Designing a minibinder against a response regulator receiver protein

A surface that mixes nonpolar side chains with charged ones poses a chemical problem: a binder has to cover the nonpolar parts without stranding a charge away from water. The site on this response regulator receiver protein from Sandaracinus amylolyticus is such a surface, with leucine, methionine and phenylalanine lying among acidic residues and an arginine. All structures and outcomes described here were predicted by a model, and none was measured.

Target sequence: MAVSRPVELEDLPAWRAHVLVATADAAERASIADALRKDGHLVSVVEDGVELLEHLDGADPTSRAQLVLADVELDGFTGLEVLGMTDGTPGRPPIVLLSSRVDLPMRGAARQFGAAALVPKPFDIDELRLLVGSMLRPHYRSPACAA

Starting binder sequence: SVMPLDYFEDILNFFIDAPHKYVDKMNKLIEEAGGSKEGKKLKKILENYIKMAKDFHSQLIEKYIKMVAEAN

The two are predicted to dock like this:
Amino acid sequence: MAVSRPVELEDLPAWRAHVLVATADAAERASIADALRKDGHLVSVVEDGVELLEHLDGADPTSRAQLVLADVELDGFTGLEVLGMTDGTPGRPPIVLLSSRVDLPMRGAARQFGAAALVPKPFDIDELRLLVGSMLRPHYRSPACAA
Amino acid sequence: SVMPLDYFEDILNFFIDAPHKYVDKMNKLIEEAGGSKEGKKLKKILENYIKMAKDFHSQLIEKYIKMVAEAN
């Protein structure tokens, strides 16, 4: 079964923010997840558009990711389809699309459907980490760090 | 609309190939969910996702037809 539910976030060690990584390529998924975990984030991973949609549809606010990194080229529903299908849904986290295609039609679609960013592949992992951090800083869970 | 018609046509072509892929995958997942209480709940969720995708694609096609009509 491709569909799964995230663990309860309150029960985990301290973390900065929750990121969902939705990519079909296992090596790319692991590389992104490892980098973001080293930055102190809780990282959930899914490998297809069905699991991505289930997370967005089924997770309550405390378990839902605060940022999604989604490949356009996902199995099942594409990342662009999921973005379009969920456009306008209250509480939807910002969704960053990762895409080998970043031409004007793709940029237009990303803008039309409300993507938070469109990141070309291949990408520099350090630049991706910085983008993620900039989007998540308002959501960091540690009040002691903010004080 | 801010997107030129030919860009919108290109994106529609990207989506035209997608319905065959997600319908087949979704039907397979629905079949595999089985008859348990959890399986029946999952089937209903997956069927709703198919409906959401079909509605989304229909809205894109309707927007395209309207854009063509306005261009003429």
């Amino acid at each position: 079964m491709a569909v799964s539910r995230p663990v309860e976030l309150e029960d985990l060690p301290a973390w900065r923010a929750h990121v969902l990584v939705a990519t079909a390529d296992a090596a790319e998924r692991a590389s992104i997840a490892d980098a973001l975990r080293k930055d102190g984030h809780l990282v959930s991973v899914v490998e297809d558009g069905v699991e991505l949609l289930e997370h967005l549809d089924g997770a309550d606010p405390t378990s839902r990711a605060q940022l999604v990194l989604a490949d356009v080229e996902l199995d099942g529903f594409t990342g662009l389809e999921v973005l379009g299908m969920t456009d306008g849904t209250p509480g939807r986290p910002p969704i960053v699309l990762l895409s080998s295609r970043v031409d004007l039609p793709m940029r237009g679609a990303a803008r039309q459907f409300g993507a938070a960013a469109l990141v070309p592949k291949p990408f520099d992992i350090d630049e991706l980490r910085l983008l993620v951090g900039s989007m998540l800083r308002p959501h960091y869970r540690s009040p002691a760090c903010a004080a | 609309s801010v997107m030129p018609l030919d860009y919108f046509e290109d994106i529609l072509n990207f989506f035209i190939d997608a319905p065959h892929k997600y319908v087949d995958k979704m039907n397979k997942l629905i079949e595999e969910a089985g008859g348990s209480k959890e399986g029946k709940k999952l089937k209903k969720i997956l069927e709703n996702y198919i409906k959401m995708a079909k509605d989304f694609h229909s809205q894109l096609i309707e927007k395209y037809i309207k854009m063509v009509a306005e261009a003429n």

The binder had 72 residues and met the target with two helices. Helix 1 ran from the target's P105 past L80 to V50, while helix 2 lay against the target's F77, E81, M85 and F113. Each candidate was made by mutating the baseline, the best binder up to that point, and was compared with it.

1. The first candidate combined F15->V, K25->G and A53->I. In helix 1, F15 had touched the target's L80, E81 and F113, and K25 had formed salt bridges with the target's D48 and D75. A53, in helix 2, had sat against the target's F77 and M85. The candidate scored far below the baseline, and the model could not place it reliably. Lost charge pairing, a helix loosened by glycine and crowding by isoleucine were all possible causes.

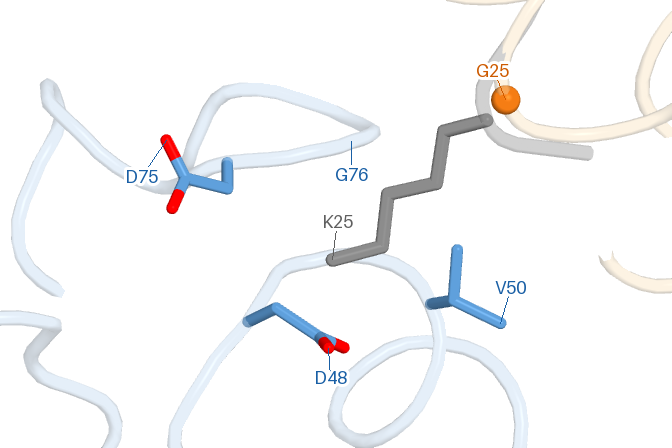
K25->G beside the target's D48, V50, D75 and G76, with the old side chain in gray, the new residue in orange and target residues in blue. In every panel, a dashed line is a polar contact in that particular model; some don't hold up in repeat predictions, and the text doesn't count them.

2. Y22->K, G35->D and H57->L came together. Y22 had rested on the target's G76 and F77, H57 had hydrogen bonded to the target's E81, and G35 lay in a loop without steady target contact. Predicted binding was much weaker, with no dependable binding geometry. Leucine cannot hydrogen bond to a carboxylate and lysine lacks a flat ring, so either substitution could have contributed.

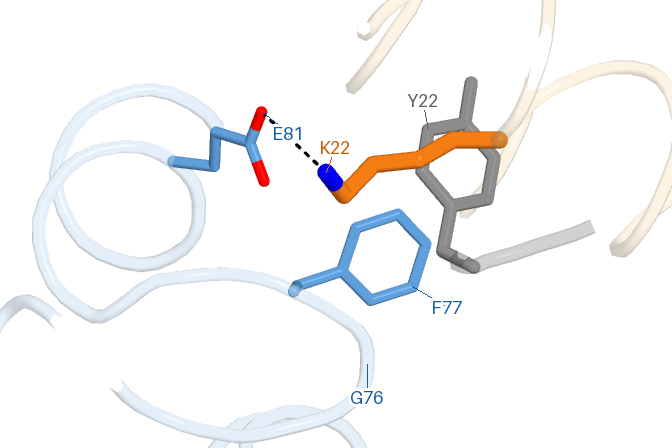
Y22->K with the target's G76, F77 and E81.

3. This candidate carried L29->F, A33->N and K41->L. Of the original residues, only L29 had consistently touched the target, at V50. The set was predicted to be strongly deleterious, and the binder's position became uncertain. Phenylalanine may have fitted poorly at position 29, although the other mutations could have disturbed the binder's own fold.

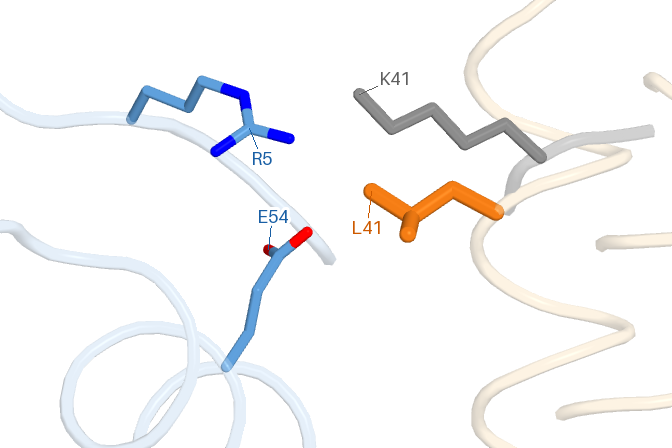
K41->L, laid onto the earlier design's pose, with the target's R5 and E54.

4. I11->M and A33->V both altered helix 1. I11 had nestled against the target's P105 and A109, whereas A33 had no regular partner on the target. The modelled interaction got much weaker and no reliable complex emerged. Flexible methionine may have matched this patch less well than compact isoleucine, and valine is a poorer helix former than alanine.

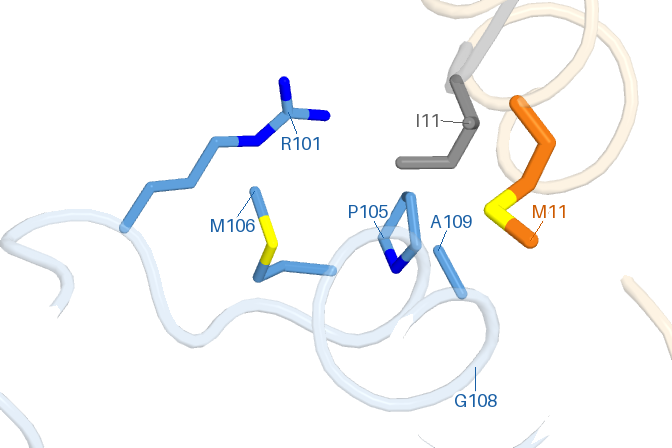
I11->M among the target's R101, P105, M106, G108 and A109.

5. F14->E was paired with K25->N. F14 had covered the target's V72 and L80, and K25 had paired with the target's D48 and D75. Predicted binding was sharply reduced, leaving no trustworthy arrangement to inspect. Both changes plausibly cost something, since one brought an acid to nonpolar surface and the other took a positive charge away from the aspartates.

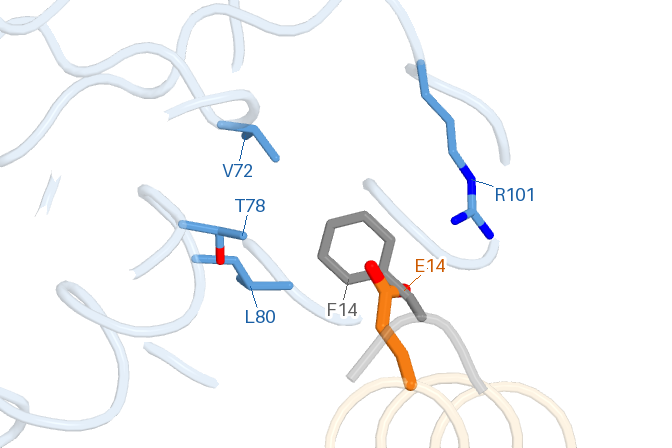
F14->E near the target's V72, T78, L80 and R101.

6. Next came F15->L, L42->I and F56->R. F15 had contacted the target's L80, E81 and F113, and L42 had grazed the target's E54. The ring of F56, in helix 2, had lain across the target's E81, G84, M85 and F113. This candidate scored far below the baseline and could not be positioned with confidence. Arginine might in principle pair with the glutamate, but its charge probably suited the rest of that patch poorly. The mutations were not separated.

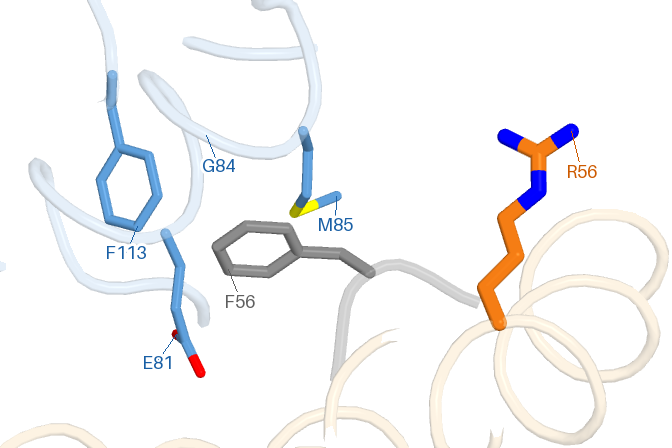
F56->R, laid onto the earlier design's pose, with the target's E81, G84, M85 and F113.

7. D10->S was tested alone. In helix 1, D10 had formed a salt bridge with the target's R101 and touched P105, while also sitting near the like charge of the target's D103. Predicted binding was weaker. Serine kept the P105 contact but made no bond to R101, and the binder's H57 lost its close packing with the target's E81. In this background, removing the repulsion apparently did not pay for the missing salt bridge.

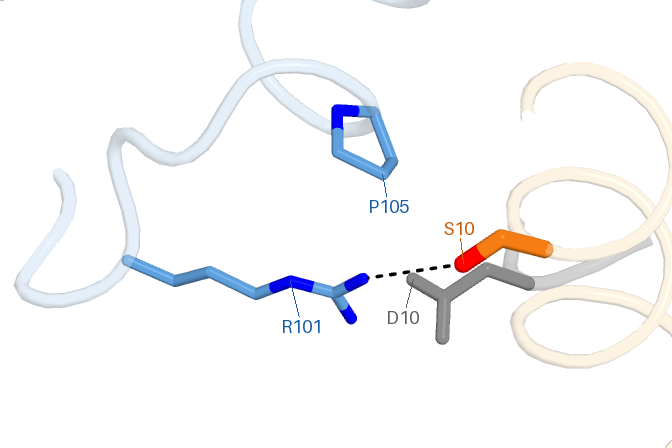
D10->S beside the target's R101 and P105.

8. F56->A, also a single mutation, trimmed the ring that had covered the target's E81, G84, M85 and F113 to a methyl group. It was predicted to be strongly deleterious, and the model no longer settled on a placement. Here the loss belonged to position 56 alone. Glycine has no side chain, so the target's G84 probably leaves room that a broad ring can fill and alanine cannot.

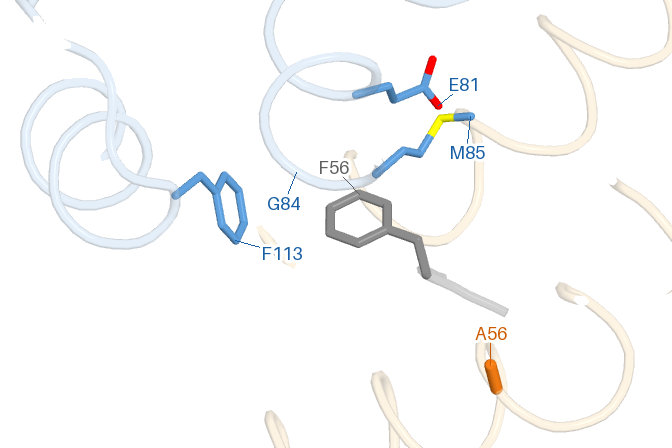
F56->A, laid onto the earlier design's pose, with the target's E81, G84, M85 and F113.

9. F14->M and F56->Q replaced a phenylalanine in each helix. F14 had lain on the target's V72 and L80, and F56 on the patch around the target's M85 and F113. The modelled interaction became far weaker, with no credible pose. Losing the ring at position 56 might have sufficed, so little could be concluded about methionine at position 14.

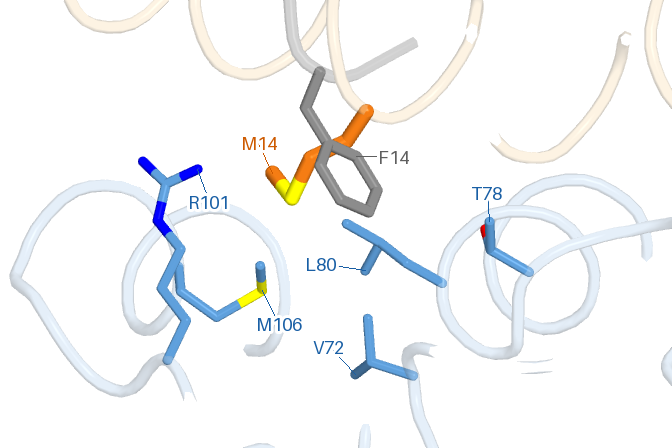
F14->M, laid onto the earlier design's pose, with the target's V72, T78, L80, R101 and M106.

10. F15->R and F56->S changed two rings that had both contacted the target's E81 and F113. Predicted binding was greatly reduced, and the geometry of the complex was unresolved. Replacing both with polar side chains probably left the target's F113 poorly covered.

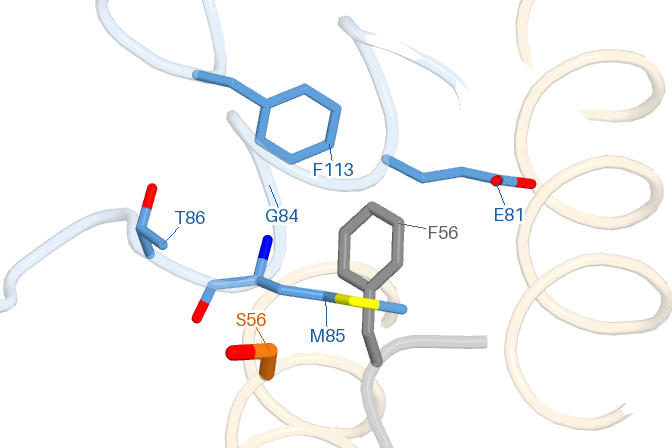
F56->S with the target's E81, G84, M85, T86 and F113.

11. D10->S was combined with F15->L. D10 had been the salt-bridge partner of the target's R101, and F15 had reached the target's L80, E81 and F113. The pair scored above the baseline, and both mutations were carried forward. S10 now hydrogen bonded to the target's R101 while still touching P105, and L15 lay against the target's E81. Because D10->S alone had been predicted to be deleterious, F15->L evidently mattered in this background. The smaller leucine may have let helix 1 settle so that serine could reach the arginine.

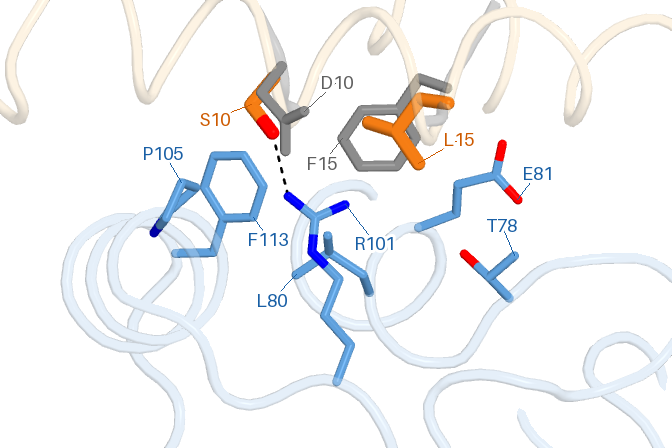
F15->L and D10->S with the target's T78, L80, E81, R101, P105 and F113.

12. On the new baseline, M52->Q changed a helix 2 residue that had leaned on the target's M85. Predicted binding was much weaker, and no well-defined complex was found. Glutamine is similar in length to methionine but ends in a polar amide, so it probably gave up a nonpolar contact without gaining a substitute in this setting.

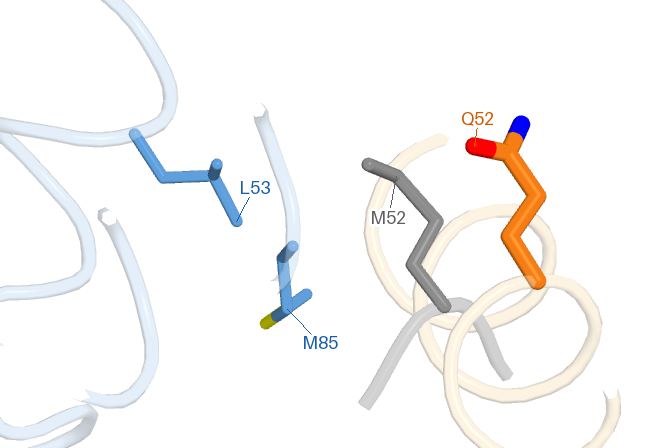
M52->Q near the target's L53 and M85.

13. Y22->K, L46->E and M52->I were introduced together. Y22 had touched the target's G76 and F77, L46 had brushed the target's V50, and M52 had met the target's M85. The combination was predicted to be strongly deleterious, with the binder's placement in doubt. New charges beside nonpolar surface were a plausible cause, though the branched isoleucine could also have contributed.

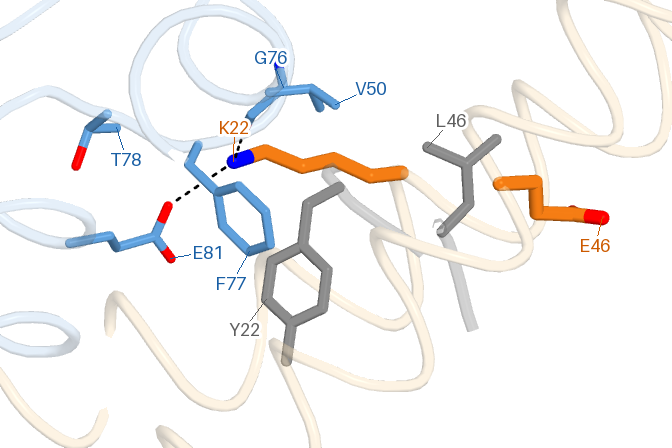
Y22->K and L46->E with the target's V50, G76, F77, T78 and E81.

14. This candidate joined M52->Q with Q59->K and M67->E, all in helix 2. M52 had contacted the target's M85, while Q59 and M67 had made no lasting target contact. The modelled interaction got stronger, and all three mutations entered the baseline. Q52 now lay against the target's F77, E67 lightly touched the target's Q112, and K59 remained without a target partner. Helix 1 contacts shifted too: L15 gained the target's T78, and Y22 exchanged the target's F77 for V50 and D75. The binder's F14 and M26 lost the target's L80 and V50, respectively. Given the result for M52->Q alone, one or both accompanying mutations probably helped the binder seat differently, but the contacts did not reveal how.

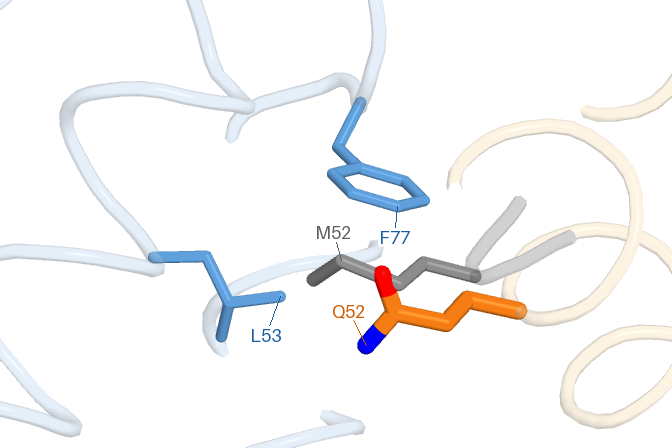
M52->Q, with the old binder laid onto the new pose, beside the target's L53 and F77.

15. S10->N, F56->H and E67->Q followed. S10 had hydrogen bonded to the target's R101, F56 still covered the target's E81, G84, M85 and F113, and E67 had just reached the target's Q112. The candidate fell far below the baseline in score, without a convincing pose. Histidine keeps a ring but is smaller and more polar than phenylalanine, which may have mattered. The other two mutations could not be ruled out.

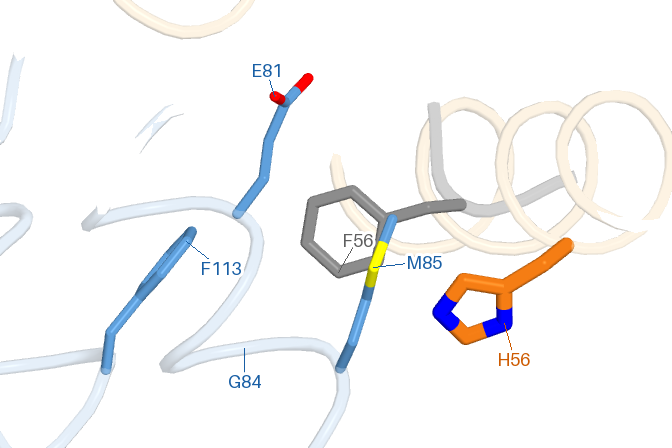
F56->H, laid onto the earlier design's pose, with the target's E81, G84, M85 and F113.

16. P19->Y altered a helix 1 residue that had no persistent contact with the target. Predicted binding was greatly improved, and the mutation was kept. Y19 made no steady target contact either, and the binder's L15 lost a contact with the target's L80, so the contacts did not explain the gain. Proline lacks the backbone NH needed for helical hydrogen bonding, and replacing it may have steadied the helix that presents F14, L15 and Y22.

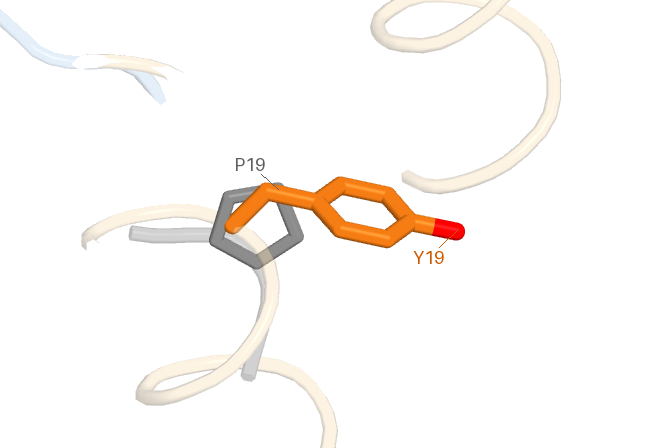
P19->Y, with no target residue close enough to be drawn.

17. F14->Q was paired with H57->N. In this baseline F14 sat against the target's V72, T78 and M106, and H57 hydrogen bonded to the target's E81. The modelled interaction got far weaker, and the binder had no secure placement. Glutamine probably covered the nonpolar patch poorly, and asparagine may have been unable to reproduce the reach of histidine.

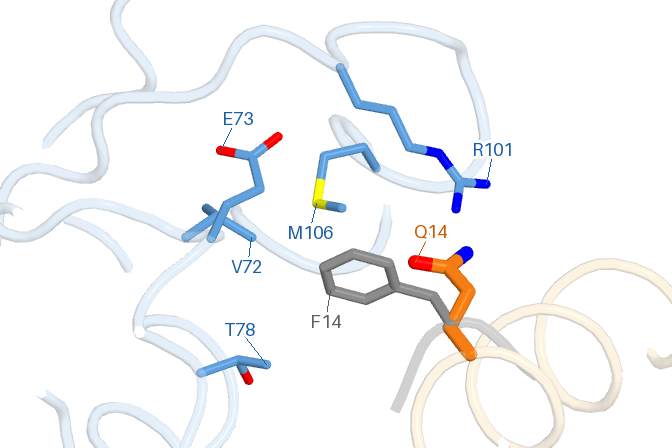
F14->Q, laid onto the earlier design's pose, with the target's V72, E73, T78, R101 and M106.

18. Y7->D replaced a helix 1 ring that had rested on the target's L104 and P105. The mutation was predicted to be about neutral, and the baseline retained tyrosine. D7 kept the contact with P105 and lost the one with L104. That such different side chains fared alike suggested an exposed edge position that contributed little.

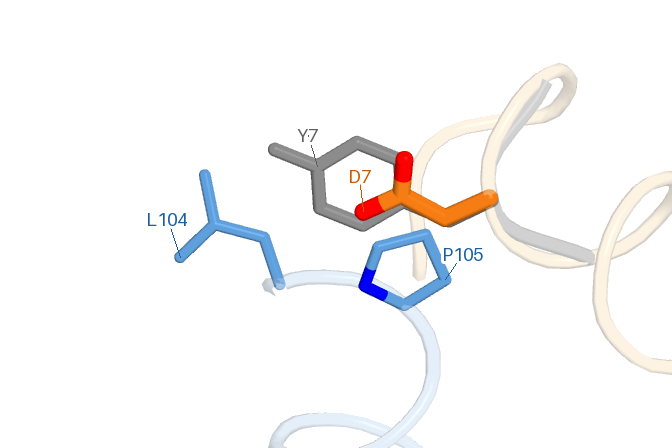
Y7->D beside the target's L104 and P105.

19. F14->Y came with F56->G. F14 had contacted the target's V72, T78 and M106, and F56 the target's E81, G84, M85 and F113. Predicted binding was reduced, and neither mutation was adopted. Y14 held only the target's V72, and G56 scarcely reached the target's M85. Elsewhere, the backbone of the binder's M3 gained a hydrogen bond to the target's Q112, while the binder's I11 and H57 gained packing with the target's L80 and E81, respectively. These gains may have softened the loss of packing at the mutated positions, but did not make up for it.

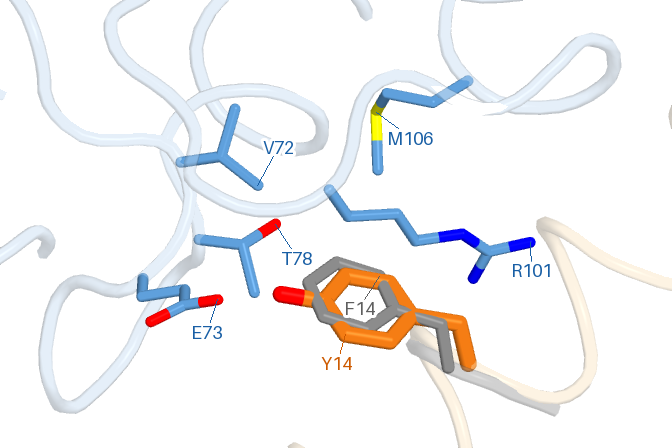
F14->Y among the target's V72, E73, T78, R101 and M106.

The best design overall was candidate 16, which carried D10->S, F15->L, P19->Y, M52->Q, Q59->K and M67->E. It scored far above the starting binder, and its interface was predicted with confidence.

Final binder sequence: SVMPLDYFESILNFLIDAYHKYVDKMNKLIEEAGGSKEGKKLKKILENYIKQAKDFHSKLIEKYIKEVAEAN

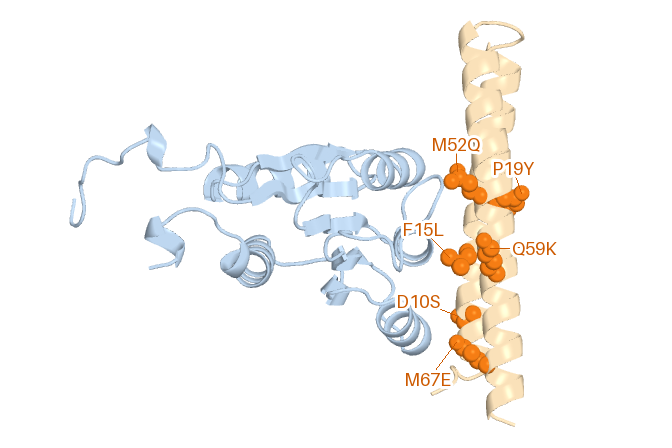
The whole final complex, with the target in pale blue, the binder in pale orange and side chains that differ from the start as orange spheres.

For this target, the predictions favor a broad nonpolar ring at binder position 56, over the target's G84, M85 and F113. Every candidate that replaced F56 scored lower, although only alanine was tested alone. They also favor keeping F14 against the target's V72, T78 and M106, I11 against the target's P105, M106 and A109, and Y22 against the target's V50, D75 and G76. That evidence is less direct, because these residues changed only alongside others. The binder's M3, Y49 and L60 contributed further contacts but were never varied.

Around these nonpolar contacts, the predictions favor polar partners for the target's charges: K25 for the target's D75, H57 for the target's E81, and S10 for the target's R101. Serine at position 10 was favored only once leucine occupied position 15, and glutamine at 52 only when K59 and E67 accompanied it, so these mutations are best treated as sets. Position 7 tolerated an acid, and tyrosine was strongly preferred to proline at position 19 despite making no steady target contact. The changes to avoid, on these predictions, are small or polar residues at 56, polar residues at 14, lysine at 22, and removal of a partner for one of the target's charges without a replacement.